The target is a bacterial DUF86 domain-containing protein, and the design was a 68-residue minibinder. The binding site is a largely helical surface that mixes nonpolar side chains with polar and charged ones.

Target sequence: MSRRDDRVFLLHMRDAAQQAAAMVSGRTRADLDSDAILMLALTRALEIVGEASKNVSQGFRDRHPELPWQDIAGLRNRLIHEYFNVNLDLLWQIATEDAPMLERQINAVLLSLLGPASPGTAEA

Starting binder sequence: MTQEERTLKEALKVLYQAFEYYVGPGGSFDEAVDYAMEALDFARQVSPAPKFTREEVEKYLKEVLEER

Here is the predicted structure of the unmutated complex.
Amino acid sequence: MSRRDDRVFLLHMRDAAQQAAAMVSGRTRADLDSDAILMLALTRALEIVGEASKNVSQGFRDRHPELPWQDIAGLRNRLIHEYFNVNLDLLWQIATEDAPMLERQINAVLLSLLGPASPGTAEA
Amino acid sequence: MTQEERTLKEALKVLYQAFEYYVGPGGSFDEAVDYAMEALDFARQVSPAPKFTREEVEKYLKEVLEER
Repeated sequence: MSRRDDRVFLLHMRDAAQQAAAMVSGRTRADLDSDAILMLALTRALEIVGEASKNVSQGFRDRHPELPWQDIAGLRNRLIHEYFNVNLDLLWQIATEDAPMLERQINAVLLSLLGPASPGTAEA
Repeated sequence: MTQEERTLKEALKVLYQAFEYYVGPGGSFDEAVDYAMEALDFARQVSPAPKFTREEVEKYLKEVLEER
């Protein structure tokens, strides 16, 4: 029960990180200044990552210290300030550098959940 | 398809994901469109962005959901 609930939130995190990385493909940092819809979508995706992480159980987080849980949980507050003030440089850095890494890290964790008796049986 | 339309479709994928996450399995398509319209109105408050009609948002959201 608890492990299944944690997996659901991990899937939300992974999917949102994947979308953020996909949206910046072929884009430039300047696009965040000129395309409010892109900025909105990236901000929302990273907000989901952060908010979903808060629903992952503490026990699960303790067993998976390879994920940067504190940084993930703080994403919304780091990106969005008062009155729609979004830190665009940080948004860009997270979407281009951190989101792809997080997607890969979460996928590795999700694979480790498939076989509790046989870790590493998943094939690439 | 224009860059604006491509960006809208990408945004709608994320907005629908957010809608599903926050609202849960009981959310209707009309509620998802309402959520998206509110978020797009927010984006126009912070920077120049095209305004999309509800019909346009419905069309593209249906396309996004069919592509899933």

The binder's first helix ran across the target from R27 and I37, past M23 and R44, to H12 and N55. Its second helix and the following loop lay near target I37, L40 and F84. All structures and binding outcomes here were computed, and none was measured. Each mutant was compared with the baseline, the best design up to that point, which was at first the starting sequence.

## Mutant 1: Q45→N

Q45→N, in the binder's second helix, left predicted binding about the same. Glutamine had only grazed target F84, and the shorter asparagine made no consistent contact, suggesting that the original touch contributed little. The baseline kept Q45.

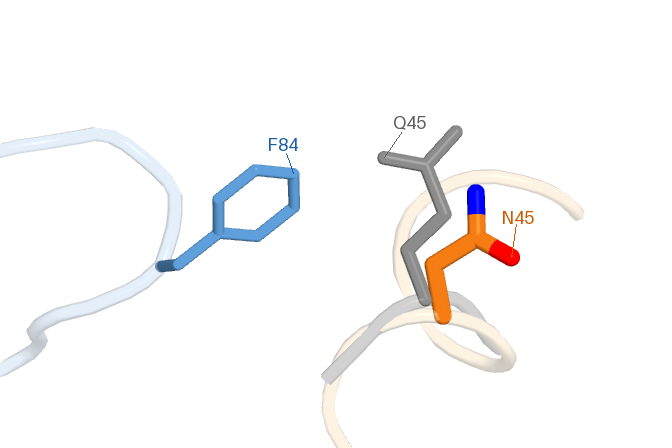
Q45→N beside target F84, with the old side chain in gray, the new one in orange and the target's residues in blue. Only one of the repeated predictions is pictured each time, with dashes for its possible hydrogen bonds; the text follows the consensus of the predictions, so the two can differ.

## Mutant 2: A43→G

The second-helix mutation A43→G was predicted to weaken binding. Alanine had rested against target A36 and L40, whereas the glycine mutant could not be placed reliably on the target. Glycine lacks the methyl group and tends to destabilize helices, and either effect could account for the loss.

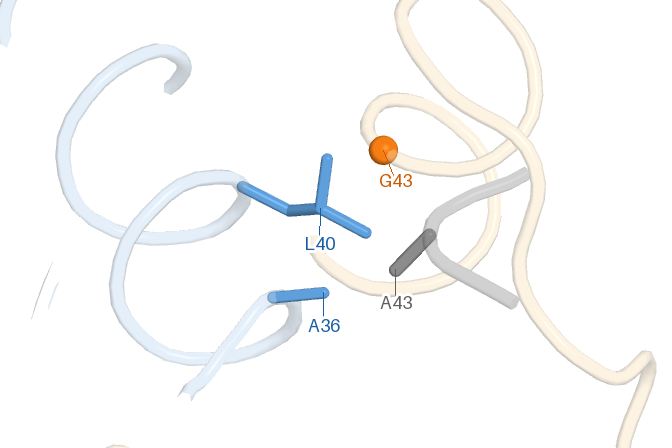
A43→G with target A36 and L40.

## Mutant 3: V14→I

In the first helix, V14→I made no appreciable difference to predicted binding. Valine sat among target Q19, M23, R44 and A45, and isoleucine kept these neighbors while also reaching A41. The site apparently accepted either branched nonpolar side chain, and valine stayed.

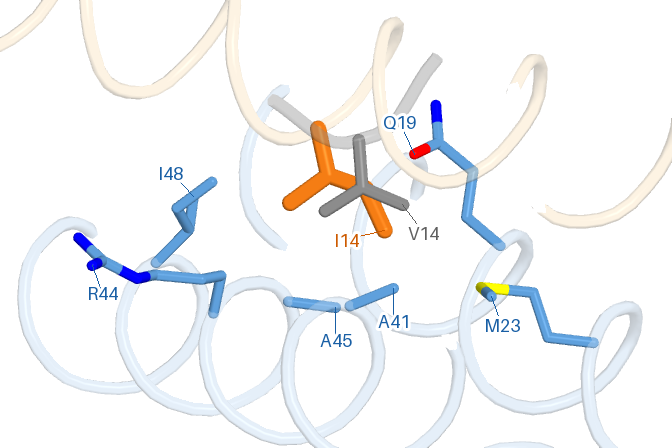
V14→I among target Q19, M23, A41, R44, A45 and I48.

## Mutant 4: Y22→L

Y22→L, farther along the first helix, gave a predicted loss. Tyrosine had only brushed target I48 and E51, yet with leucine the model found no dependable binding arrangement. Such light contacts did not explain the result.

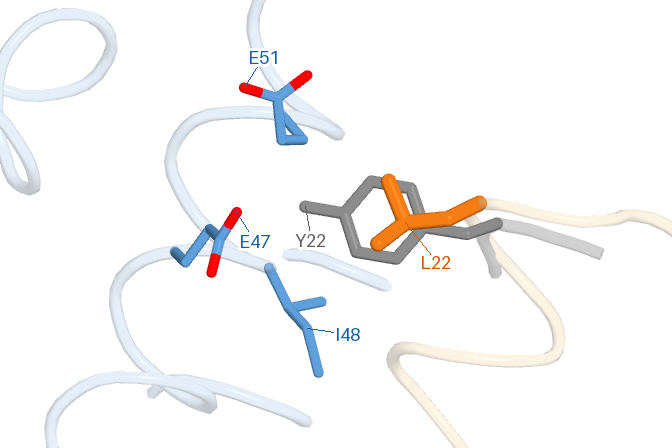
Y22→L near target E47, I48 and E51.

## Mutant 5: L40→Y

With L40→Y in its second helix, the binder was predicted to bind more weakly. Leucine had made a nonpolar contact with target I37, but the mutant's placement was uncertain. A larger ring ending in a polar hydroxyl may have been a poor partner for that isoleucine.

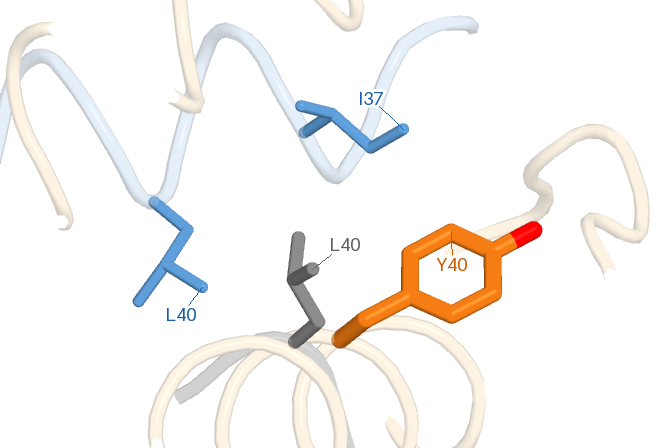
Binder L40→Y with target I37 and the target's own L40.

## Mutant 6: L15→V

Predicted binding was essentially unchanged by L15→V in the first helix. Leucine had skimmed target L40 and R44, while valine settled against L40. Binder Y21 and Y22 gained hydrogen bonds to target H12 and E47, respectively, but binder V14 lost target M23, and binder L40 and F52 lost target I37. These shifts may have cancelled, and the mutation was not kept.

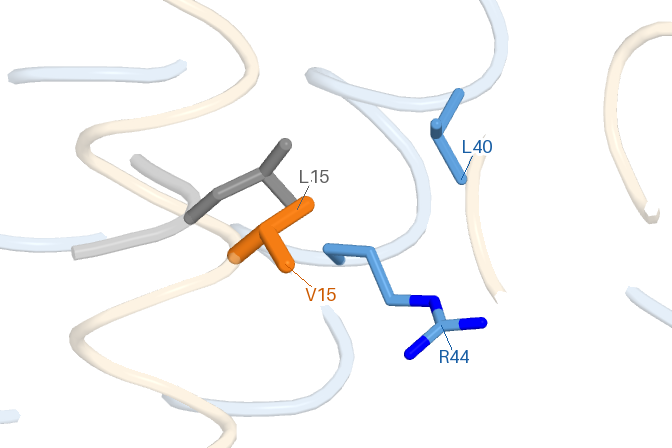
L15→V beside target L40 and R44.

## Mutant 7: K13→N

The first-helix mutation K13→N was predicted to be neutral. Both side chains made only glancing contact with target Q19. In the binder's loop, P48 gained a backbone-to-backbone hydrogen bond with target A36, and A49 leaned against the same residue, without evident benefit. Lysine remained.

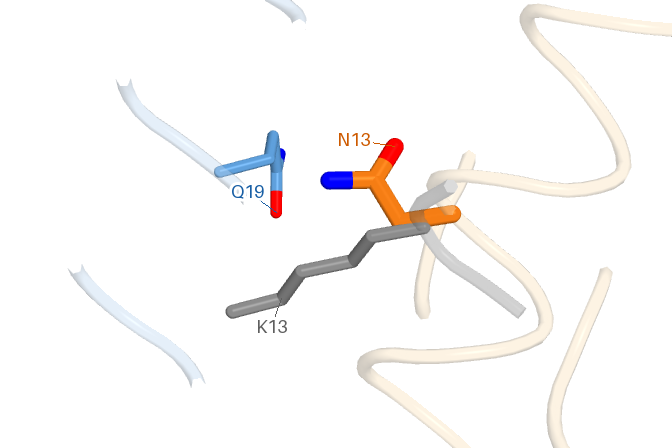
K13→N next to target Q19.

## Mutant 8: T7→Y

A predicted loss followed T7→Y, early in the first helix. Threonine had hydrogen-bonded to target R27 while nestling against I37 and L38, a dual role suited to its hydroxyl and methyl groups. The tyrosine mutant had no trustworthy modelled position, perhaps because the ring was too large and carried its hydroxyl too far out.

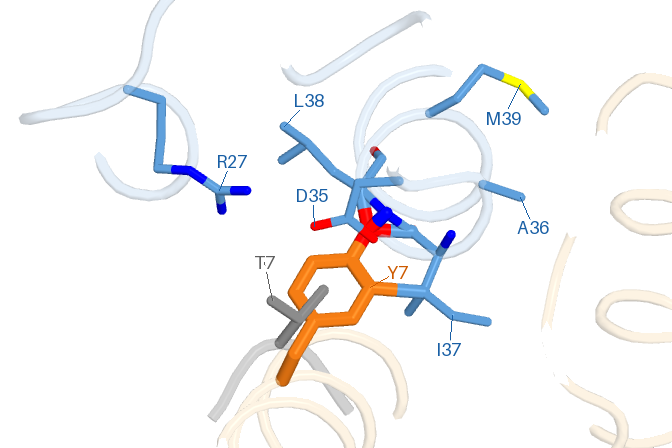
T7→Y with target R27, D35, A36, I37, L38 and M39.

## Mutant 9: Q17→Y

Q17→Y, in the first helix, neither strengthened nor weakened predicted binding appreciably. Glutamine had lain against target I48. Tyrosine kept that contact, reached D15 and Q19, and hydrogen-bonded to the side chain and backbone of target H12. The richer contacts brought no net advantage, possibly because those polar groups had to give up bonds to water. Glutamine was retained.

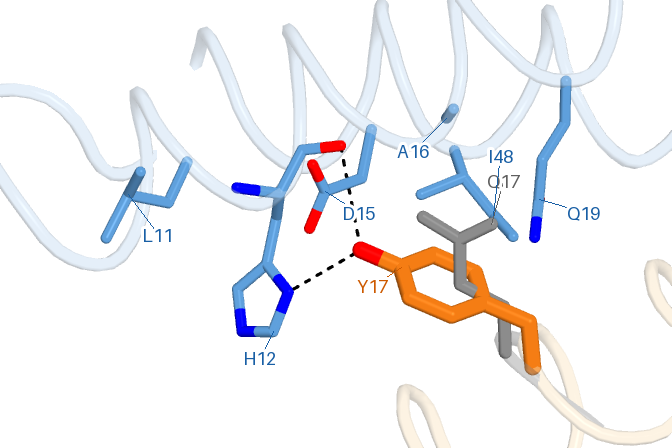
Q17→Y among target L11, H12, D15, A16, Q19 and I48.

## Mutant 10: A11→Q

The A11→Q mutant, also altered in the first helix, was predicted to bind more weakly. Alanine had lightly touched target I37 and A41, and with glutamine the complex could not be modelled with confidence. A long polar side chain probably lacked both room and hydrogen-bonding partners there.

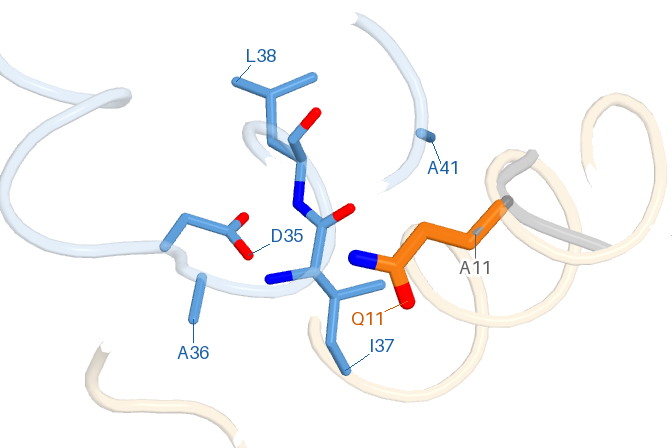
A11→Q, overlaid on the earlier design's pose, with target D35, A36, I37, L38 and A41.

## Mutant 11: Y35→F

Y35→F in the second helix was predicted to weaken binding. Tyrosine had been in marginal contact with target R44, and the phenylalanine mutant had no well-defined place on the target. Only a hydroxyl was removed, but it had made no hydrogen bond to the target, so the contacts left the loss unexplained.

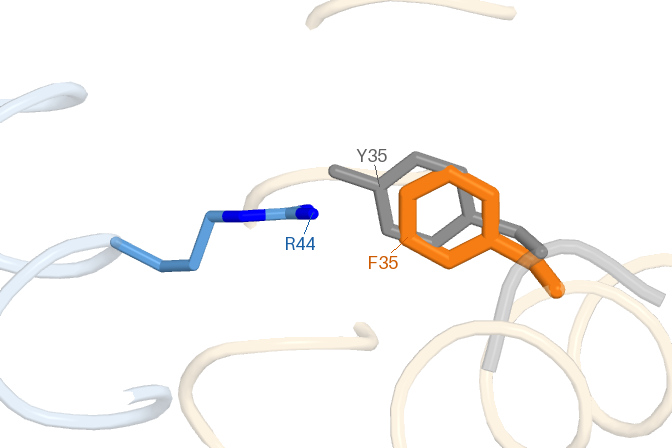
Y35→F near target R44.

## Mutant 12: A49→V

In the loop after the second helix, A49→V produced a predicted loss. Alanine had sat just within reach of target A36 and I37, while the mutant's binding arrangement was unresolved. Valine's extra bulk may have crowded the loop's approach to the target.

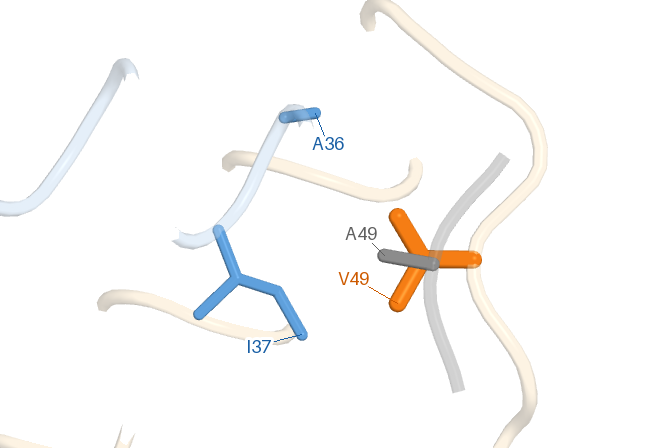
A49→V beside target A36 and I37.

## Mutant 13: L15→F

L15→F gave a large predicted gain. Where leucine had only skirted target L40 and R44, phenylalanine pressed against L40 and A41. Other contacts formed too, pairing binder K13 with target Q19, binder F42 with target L40, and binder A43 with target I37.

The broad ring probably filled nonpolar space that neither leucine nor valine could, helping both helices to seat. This mutant became the baseline.

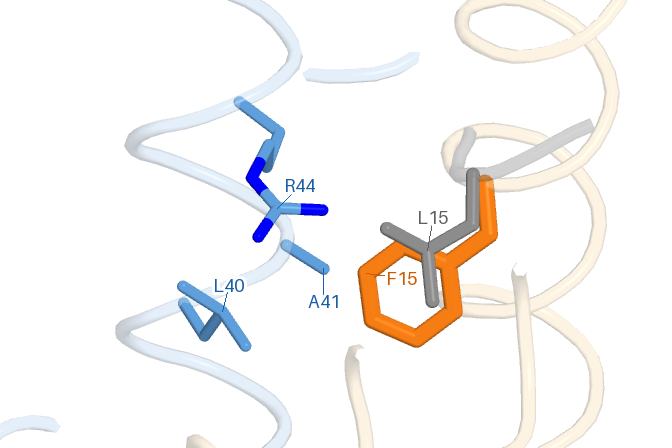
L15→F with target L40, A41 and R44.

## Mutant 14: A18→E

Added to the F15 baseline, A18→E in the first helix was predicted to strengthen binding. Alanine had contacted only target I48. Glutamate kept that contact, lay along target R44 and formed a salt bridge with it, and binder F15 now met R44 as well. Pairing with the arginine apparently outweighed the approach to negatively charged target E47. E18 joined F15 in the baseline.

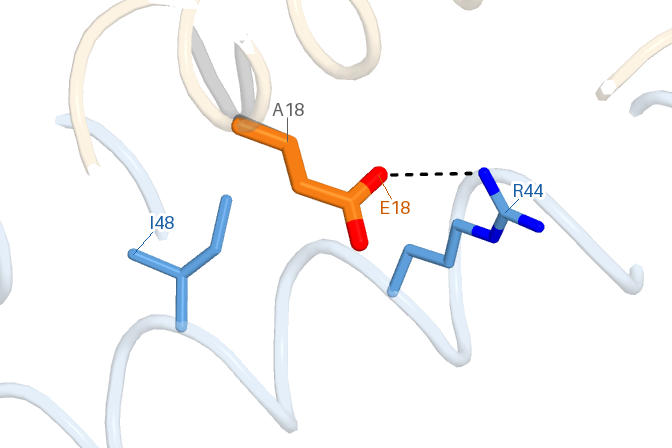
A18→E with target R44 and I48.

## Mutant 15: L40→Q

L40→Q caused a large predicted loss. Leucine's firm contact with target I37 dwindled to a faint one with glutamine. Binder T7 also lost target I37, binder Q17 lost target D15, and binder V46 lost target F84, although binder A49 gained target A36. Together with the tyrosine result, this suggested that the position needed a moderately sized, wholly nonpolar side chain.

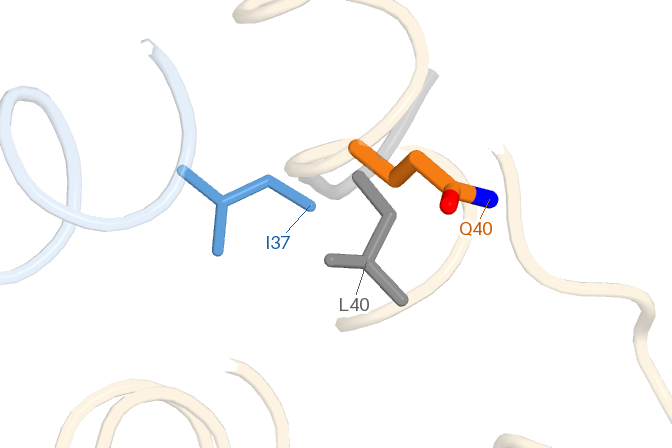
Binder L40→Q next to target I37.

## Mutant 16: E10→D

With E10→D in the first helix, the binder was predicted to bind more tightly. Glutamate had hydrogen-bonded to target Q19 and rested on M23; aspartate stayed against M23 and bonded to Q19 through the backbone. Binder R6 gained hydrogen bonds to the backbone of target A22, M23 and S25. Binder Q17 loosened its hold on target A16 and I48, and binder E18 no longer lay close to target E47.

The shorter acid may have let R6 reach the target's backbone, so the benefit was possibly indirect. D10 was carried forward with F15 and E18.

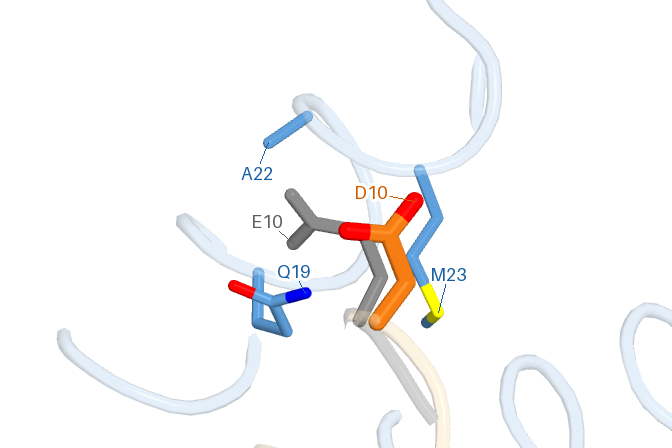
E10→D with target Q19, A22 and M23.

## Mutant 17: Y22→H

Y22→H left predicted binding much as it was, and was not adopted. Tyrosine had just grazed target E51, and histidine had no lasting contact. Since leucine had fared worse, the position might prefer an aromatic or polar side chain, although these mutants were made on different baselines.

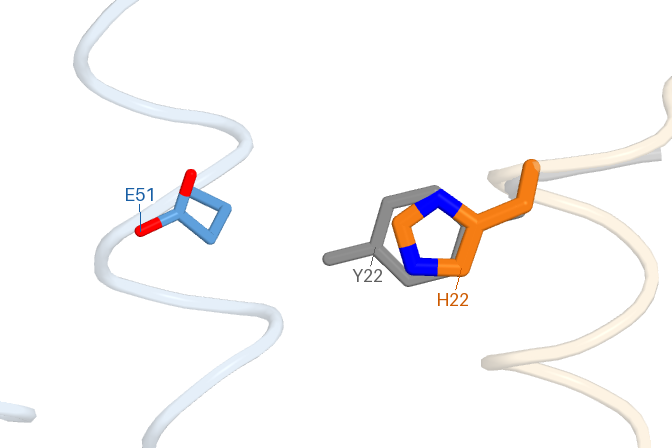
Y22→H near target E51.

## Mutant 18: Q17→L

No clear predicted change came from Q17→L. Glutamine was by now only loosely touching target D15, A16, Q19 and I48. Leucine lay against D15, while binder F15 lost its contact with target L40. As with tyrosine, the position appeared tolerant, and the baseline kept glutamine.

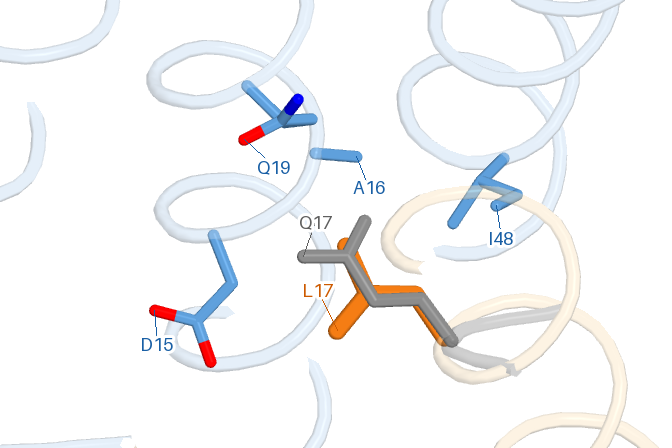
Q17→L among target D15, A16, Q19 and I48.

## Mutant 19: A49→M

The loop mutation A49→M was predicted to weaken binding. Methionine preserved alanine's contact with target I37, but binder F15 lost target A41, and binder A43 lost target I37 and L40. Binder E18 also moved back toward the like charge of target E47. As with valine, a larger side chain may have disturbed the binder's seating.

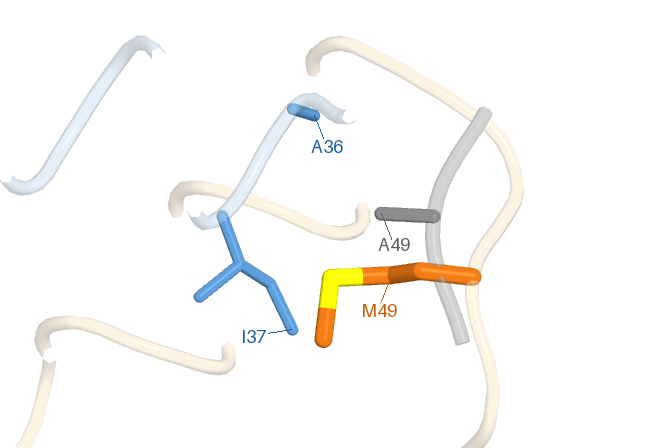
A49→M beside target A36 and I37.

## What the target wants from a binder

The best design was mutant 16, which combined L15→F, A18→E and E10→D and was predicted to bind far more tightly than the starting sequence, with a confidently modelled interface.

Final binder sequence: MTQEERTLKDALKVFYQEFEYYVGPGGSFDEAVDYAMEALDFARQVSPAPKFTREEVEKYLKEVLEER

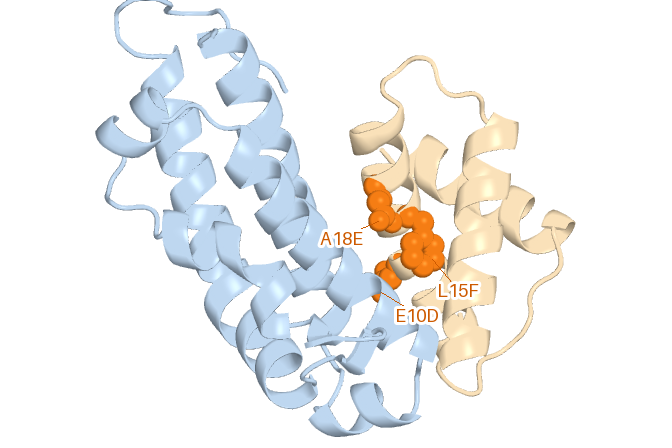
The final complex, with the target in pale blue, the binder in pale orange and the side chains that differ from the start as orange spheres.

The predictions favored a nonpolar center: phenylalanine at binder position 15 against target L40, A41 and R44, valine or isoleucine at 14, and leucine at 40 against target I37. Binder F42 and V46 covered target F84, and binder F52 added to the packing around target I37, though these were never mutated.

Around that center, the predictions favored well-placed polar groups. Glutamate at binder position 18 paired with target R44, threonine at 7 hydrogen-bonded to target R27 and D35, and aspartate at 10 accompanied the bonds from binder R6 to the target's backbone. At either end, the untested binder Q3 and Y21 hydrogen-bonded to target R27 and N55, respectively.

Binder positions 13, 17 and 45 tolerated the substitutions tried without predicted benefit. The predictions favored alanine at 11, 43 and 49, and argued against extra bulk at 7, 11 and 49, glycine at 43, and tyrosine or glutamine at 40. They also disfavored leucine at 22 and phenylalanine at 35, where the original tyrosines made only light contact with the target.